# Design review: a minibinder for the chaperone FliS

The target is the flagellar secretion chaperone FliS from Nevskiaceae.

Target sequence: MESQTVSYAAAVSQYQSASTFGGVIEATPHKLIELLYGGLIDRLAQARGAIGNGETQTKLRAVSSALSIVDHLRLSLDKKAGGAIASNLEMLYDYMARRLIEANASNNAAMIDEVLQLTRELKSGWDAVATS

Starting binder: EKIFDRDGKELTEDEAGEVFYEKGIKPVLDTFEANPPDEPEGRELLRNIRRLRPEDGRPLFRQ

Predicted structure:
Amino acid sequence: MESQTVSYAAAVSQYQSASTFGGVIEATPHKLIELLYGGLIDRLAQARGAIGNGETQTKLRAVSSALSIVDHLRLSLDKKAGGAIASNLEMLYDYMARRLIEANASNNAAMIDEVLQLTRELKSGWDAVATS
Amino acid sequence: EKIFDRDGKELTEDEAGEVFYEKGIKPVLDTFEANPPDEPEGRELLRNIRRLRPEDGRPLFRQ
């Protein structure tokens, strides 16, 4: 089973075709972040495996998708309302993106593992908040 | 949209943010403080996090 190399755009497009609110997807803010963290973990795992297997094209697609996810997470922040929490997240997301760029350039699996661990911690905290 | 913690307690948006901070963000920050990155970007991150880290209670959501 193959997955699309533009997984962000495909996921957003899928939700938009189900509902239209002035071009905004139907997913709630909590659900959107949940999906982004899950997708990020998946893409990081794919990048890690591709480095181990010498699969350069697969690595490049996975890292590109991961960077797009991090960018969406950063753009989803409500800096006006979020205060110190939003500022901390912005700095963490910025760090993650820079590490991924470096990991890709140096083919460094340990840097992928670092970002993957950070993402899992953030997701664990996000999952402690449920919505109905 | 209603927001709940793991025990089913309904949360305000501010309380939900604090839960996320305590369960997700803070463990990451604590890990960096315990094992600081040896690279300039990681060191800068740690310095900035320490400046913004709430020491006296709940983190402030606004600046």

All structures, and the effect of every swap, are inferred from computational predictions rather than measured.

## Phe20Pro and Phe61Tyr

If Phe20Pro and Phe61Tyr are made, binding is predicted to be far poorer. In the starting binder, Phe20 in the first helix rests against target Leu89, Leu122, Gly125 and Trp126, while Phe61 in the third helix meets target Ile85 and makes a backbone hydrogen bond with Gly82. The candidate cannot be placed reliably on the target. Proline may both disrupt the helix and remove packing, but the two swaps cannot be separated.

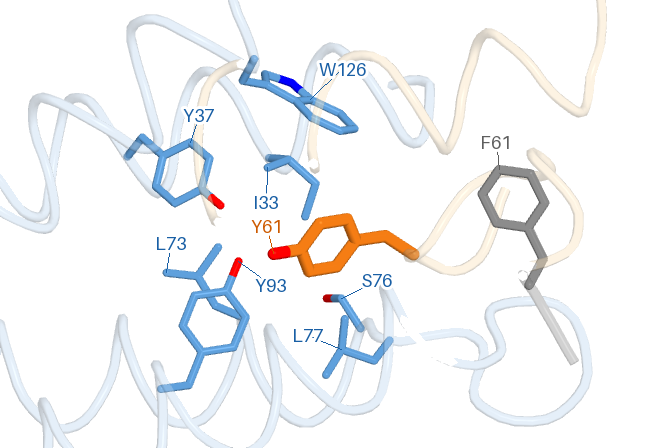
Phe61Tyr overlaid on the earlier pose, with the old side chain gray, the new one orange, and target residues including Tyr37, Leu77 and Trp126 blue. These views use one predicted model apiece and draw its polar contacts as dashes; a bond that most other predictions lack is treated as absent in the text.

## Phe20Val and Gly24Trp

For this binder, Phe20Val with Gly24Trp is predicted to hinder binding severely. Binder Gly24, one helical turn from Phe20, only grazes target Glu121, Leu122 and Gly125. No dependable binding geometry emerges after the swaps. Tryptophan may not fit where glycine sits, and valine may cover too little of the surface the ring leaves.

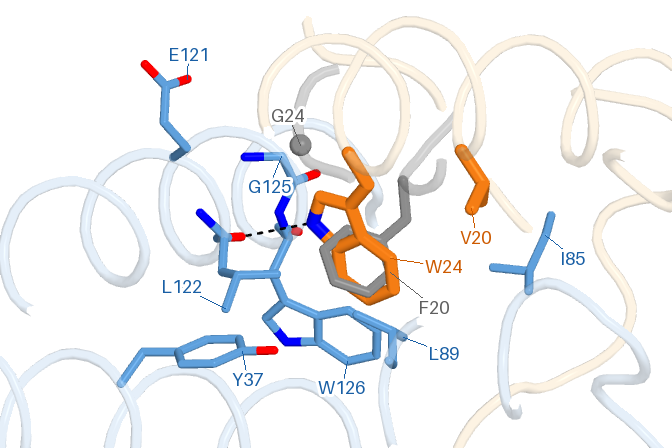
Gly24Trp and Phe20Val near target Leu89, Glu121, Leu122, Gly125 and Trp126.

## Ile3Leu

In the Ile3Leu variant, the binder's predicted hold on the target is stronger. Position 3 lies in the binder strand that pairs with the target's C-terminal strand. Isoleucine only brushes target Val129, Ala130 and Thr131, whereas leucine settles against Val129. Branching farther from the backbone probably helps it reach this hydrophobic neighbor. The swap is carried forward.

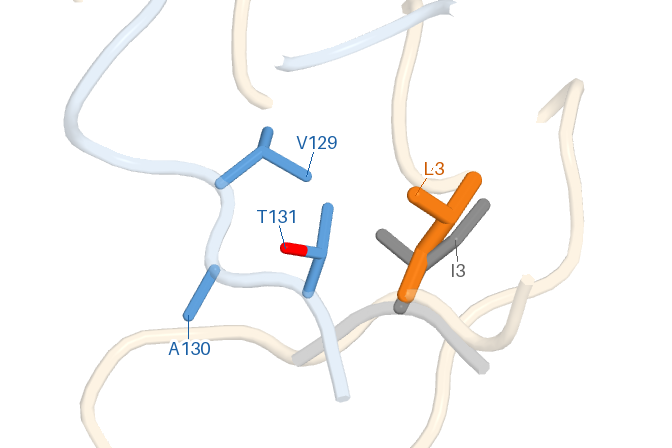
Ile3Leu beside target Val129, Ala130 and Thr131.

## Glu1Lys

If Glu1Lys is made, binding is expected to be much poorer than for the best design so far. The binder's N-terminal glutamate touches target Thr28 and Thr131 and hydrogen-bonds to the backbone of His30. Lysine keeps only the Thr28 contact. The lost bond, the reversed charge or both may be responsible. Glu1 stays.

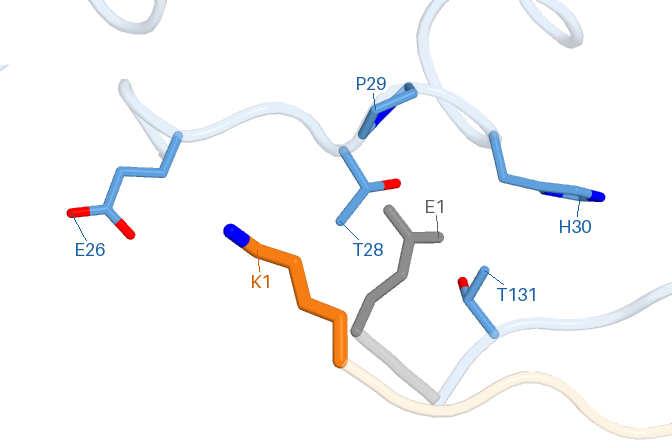
Glu1Lys with target Thr28, Pro29, His30 and Thr131.

## Glu1Arg and Lys2Thr

Glu1Arg with Lys2Thr greatly hinders predicted binding. Arginine gives up the glutamate's contacts and merely skims target Pro29. Binder Thr2 preserves the strand's backbone hydrogen bond with target Ser132, which points suspicion toward another positive charge at position 1, although threonine is not tested alone.

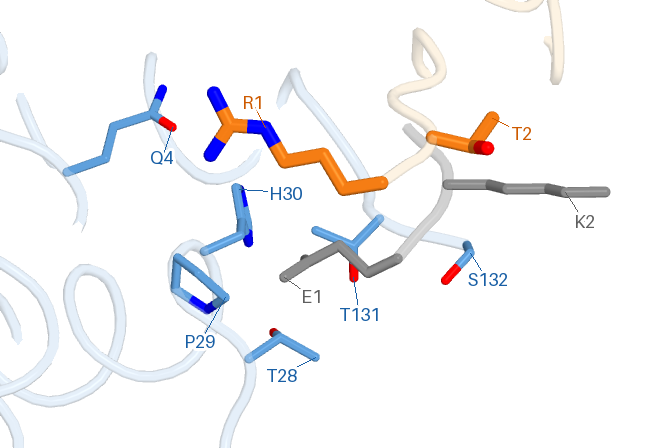
Glu1Arg and Lys2Thr near target Thr28, Pro29, His30 and Ser132.

## Ala16Leu

In the Ala16Leu variant, the modelled hold is weaker. Binder Ala16, in the first helix, sits against target Val129, and leucine reaches Trp126 as well. Nearby, binder Leu11 and Lys23 gain contacts, but Val19 loses target Ala128. The added contacts do not explain the decline; the larger side chain may disturb an already close fit.

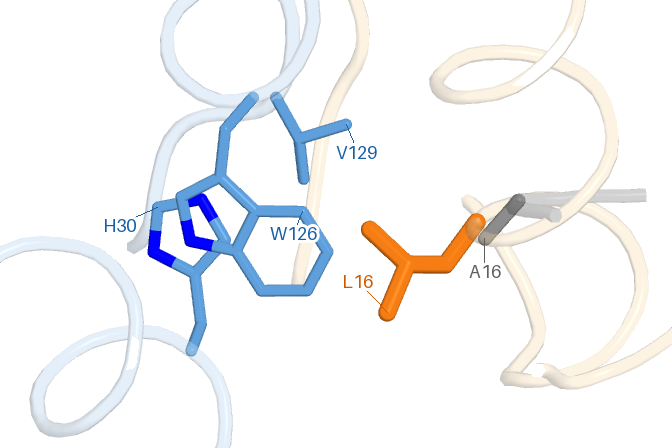
Ala16Leu with target His30, Trp126 and Val129.

## Ile49Leu

If Ile49Leu is made, binding is predicted to be far better. In the binder's second helix, isoleucine hardly reaches target Met91, while leucine lies against Asn88. The binder also shifts position. Its Arg6 gains a hydrogen bond to the backbone of target Ser124 and contact with Ala128, and its Phe20 trades target Leu122 for Ile85, while its Glu1 and Tyr21 lose contacts. The benefit may come from this reseating as much as from the local contact. Leu49 joins Leu3 in the best design so far.

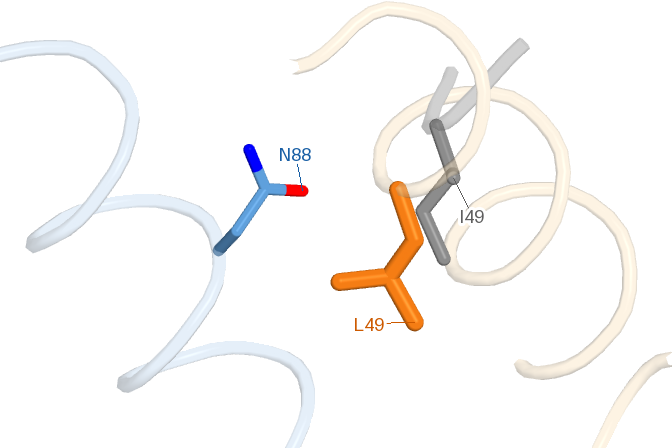
Ile49Leu beside target Asn88, with the old binder overlaid on the new pose.

## Phe4Ile and Phe20Leu

For this binder, Phe4Ile with Phe20Leu is expected to hinder binding sharply. Binder Ile4 retains the strand's backbone bond to target Ala130 and adds packing there and on Thr131. Binder Phe20 touches target Ile85, Leu89, Gly125 and Trp126, but leucine reaches only Gly125. That shrunken hydrophobic patch is the likelier cause, though neither swap is isolated.

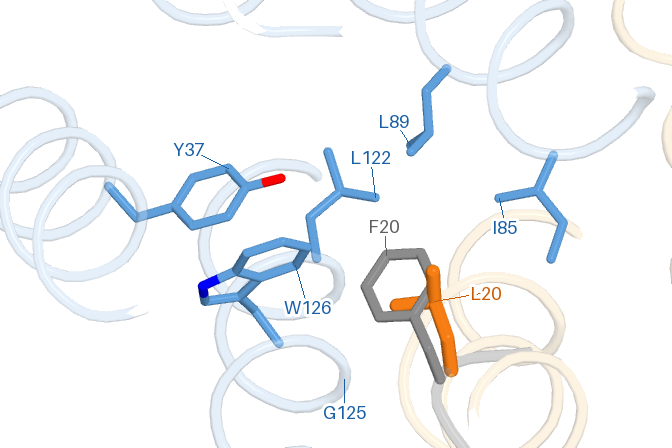
Phe20Leu among target Ile85, Leu89, Gly125 and Trp126.

## Phe4Ser and Val28Arg

With Phe4Ser and Val28Arg, the binder's computed hold is much weaker. Binder Ser4 loses the backbone bond to target Ala130. In the first helix, binder Val28 nestles among target Leu92, Leu118 and Leu122; arginine keeps only Leu118 of these and forms a salt bridge with Glu121, and the pose moves. The new charge pairing apparently cannot repay the lost strand pairing and hydrophobic fit.

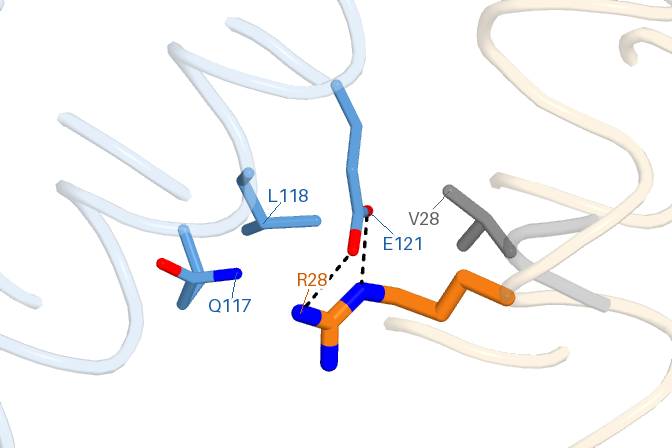
Val28Arg near target Gln117, Leu118 and Glu121, with the old binder overlaid on the new pose.

## Glu1Gln and Lys2Asn

If Glu1Gln and Lys2Asn are made, predicted binding is comparable. Binder Glu1 now makes only glancing contacts, and glutamine rests on target Thr28 and Thr131 without evident benefit. Binder Asn2 keeps the bond to target Ser132, as expected of an interaction between backbones. Neither original charge seems essential, but the candidate is not adopted.

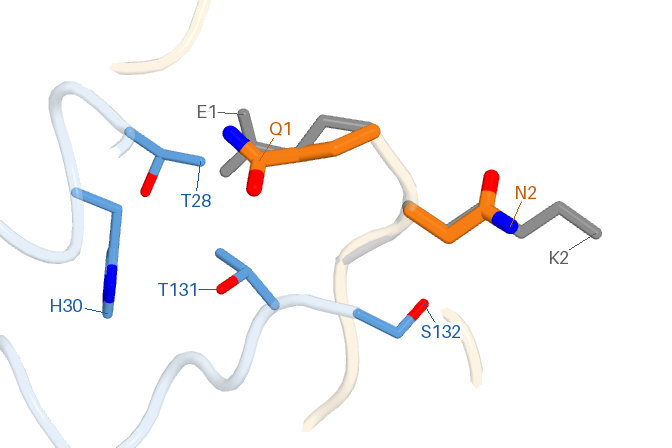
Glu1Gln and Lys2Asn with target Thr28, His30, Thr131 and Ser132.

## Lys23Leu and Asp56Leu

Lys23Leu with Asp56Leu strongly hinders modelled binding. Binder Lys23, in the first helix, leans on target Ala128, which leucine only brushes. In the third helix, binder Asp56 skims target Gly82, Ala84 and Ile85, and leucine finds no lasting partner. Binder Phe20 and Ile25 also lose target Ile85. Added hydrophobicity seems to buy no packing at these sites, and each swap's share of the loss is unknown.

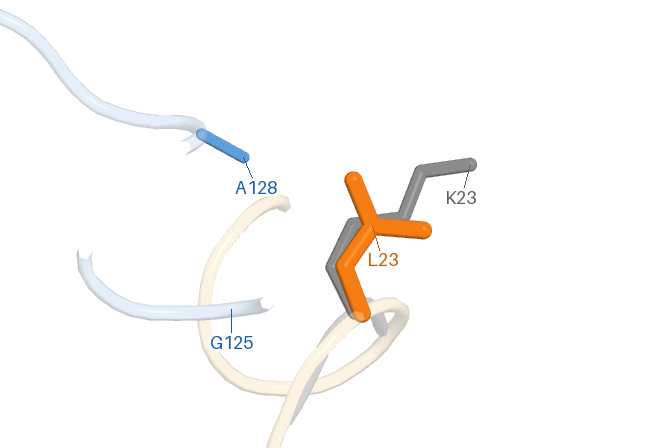
Lys23Leu beside target Gly125 and Ala128.

## Glu1Ser and Gly57Ala

In the variant with Glu1Ser and Gly57Ala, the predicted hold is stronger. Binder Ser1 has as little contact as the glutamate it replaces. In the third helix, Ala57 presses on target Ile85, which glycine scarcely touches. Binder Leu52 and Pro59 also close onto Ile85, and binder Leu49 gains a backbone hydrogen bond to target Asn88, although binder Phe20 loses target Ile85 and Leu89. Alanine plausibly steadies the helix and improves local packing, but serine may contribute too. Both swaps are carried forward.

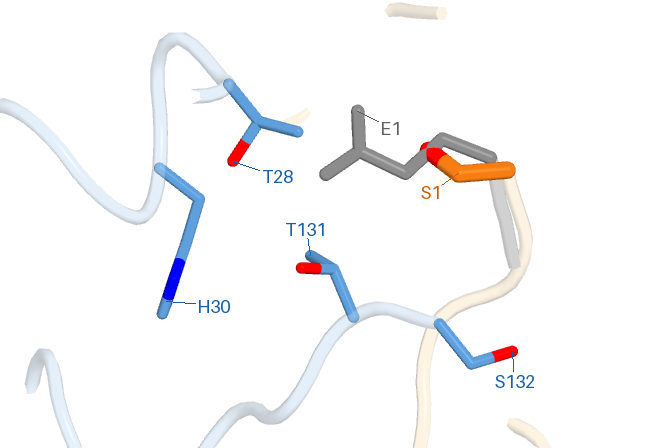
Glu1Ser near target Thr28, His30, Thr131 and Ser132.

## Phe20Thr and Leu45His

If Phe20Thr and Leu45His are made, binding is expected to be far poorer. Binder Thr20 still touches target Gly125 and Trp126 and adds a hydrogen bond to the Gly125 backbone. In the second helix, binder His45 keeps target Met91 and Leu92, loses Tyr95 and bonds to the Asn88 backbone. Burying polar groups against this largely nonpolar surface probably costs more than the new bonds return.

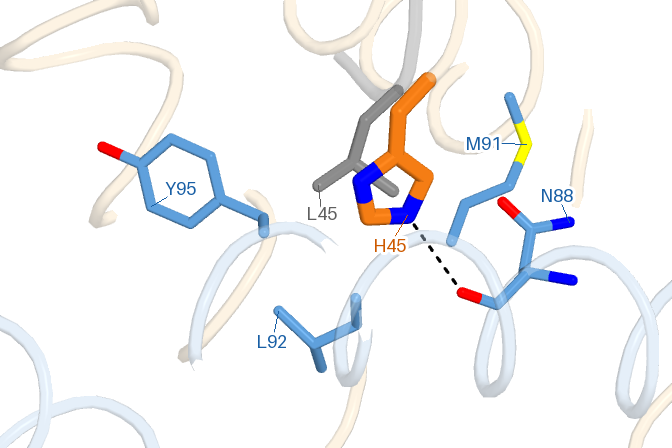
Leu45His among target Asn88, Met91, Leu92 and Tyr95.

## Phe20Tyr

For this binder, Phe20Tyr is predicted to be binding-neutral. Tyrosine lies against target Gly125 and Trp126 just as phenylalanine does, suggesting that the ring does the work and the hydroxyl is tolerated. The best design so far keeps Phe20.

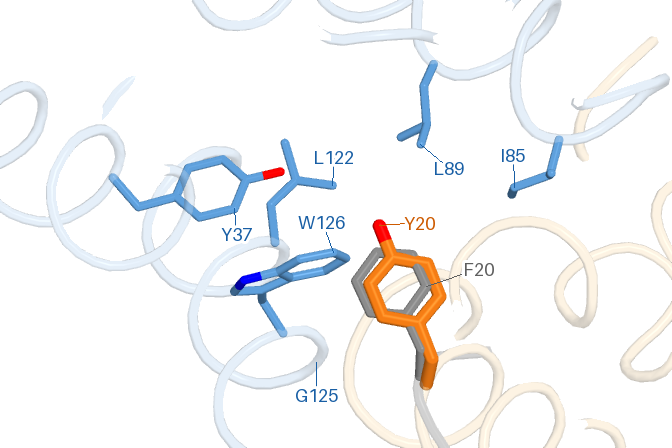
Phe20Tyr with target Tyr37, Leu89, Gly125 and Trp126.

## Phe32Ala and Asp56Arg

With Phe32Ala and Asp56Arg, the computed hold is far weaker. Binder Phe32, in the first helix, spans target Leu92, Tyr95 and Leu118, and binder Asp56 now rests on target Ala84. The candidate has no trustworthy placement, so its contacts are unknown. Replacing the ring with a methyl group would plausibly leave a gap in the hydrophobic interface.

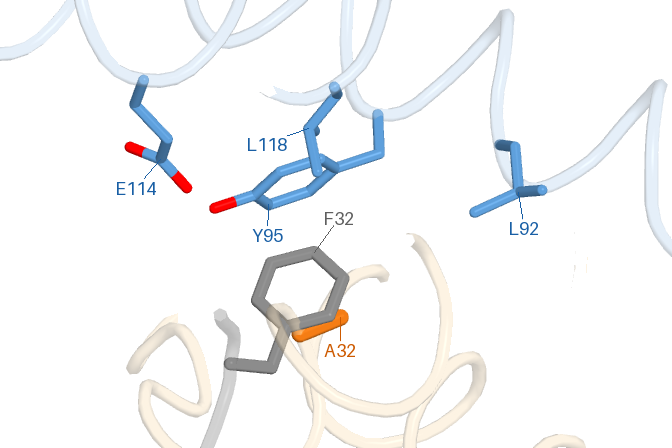
Phe32Ala near target Leu92, Tyr95, Glu114 and Leu118.

## Asp56Arg

If Asp56Arg is made alone, binding is predicted to be poorer. Arginine leaves target Ala84 and finds no stable replacement, while binder Thr31 and Leu49 lose hydrogen bonds to target Gln117 and Asn88, respectively. The decline is smaller than in the preceding candidate, implying that Phe32Ala adds damage there. Asp56 stays.

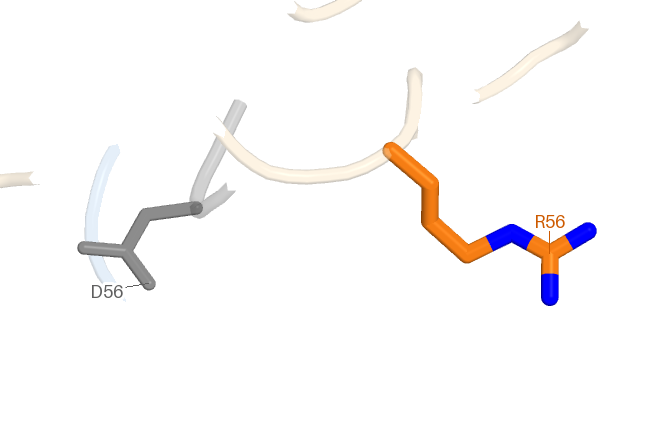
Asp56Arg, with the old binder overlaid on the new pose and no target residue near enough to draw.

## The resulting design and what FliS wants

The best design overall carries Glu1Ser, Ile3Leu, Ile49Leu and Gly57Ala. Its interface is confidently modelled, and its predicted binding is far better than the starting binder's.

Final binder: SKLFDRDGKELTEDEAGEVFYEKGIKPVLDTFEANPPDEPEGRELLRNLRRLRPEDARPLFRQ

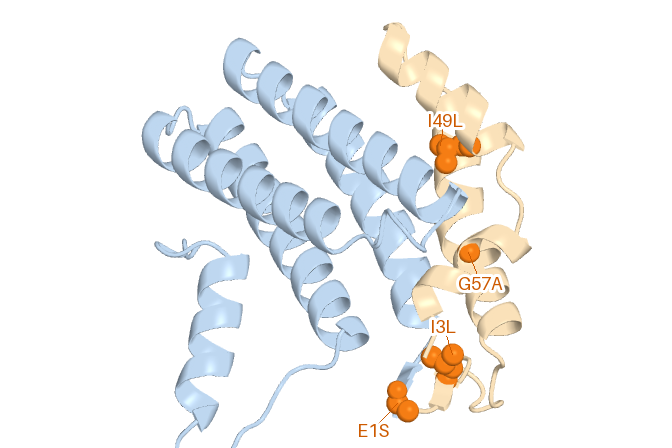
The final complex, with the target pale blue, the binder pale orange and side chains that differ from the start as orange spheres.

The predictions favor a hydrophobic center. Binder Val28, Phe32 and Leu45 together cover target Met91, Leu92, Tyr95, Leu118 and Leu122, and an aromatic ring at binder position 20 meets target Gly125 and Trp126. Every candidate that shrinks these side chains or, tyrosine aside, makes them polar fares far worse, though each carries a second swap.

On one flank, they favor backbone pairing of binder positions 2 and 4 with target Ser132 and Ala130, and leucine at position 3 against target Val129. On the other, they favor binder Leu49 against target Asn88 and, on the evidence of a paired swap, binder Ala57 against target Ile85.

Binder position 1 accepts glutamate, glutamine or serine, position 16 prefers alanine to leucine, and Lys23 and Asp56 are best retained. The predictions argue against positive charge at binder positions 1 and 56, and against trading hydrophobic fit for an extra hydrogen bond or salt bridge.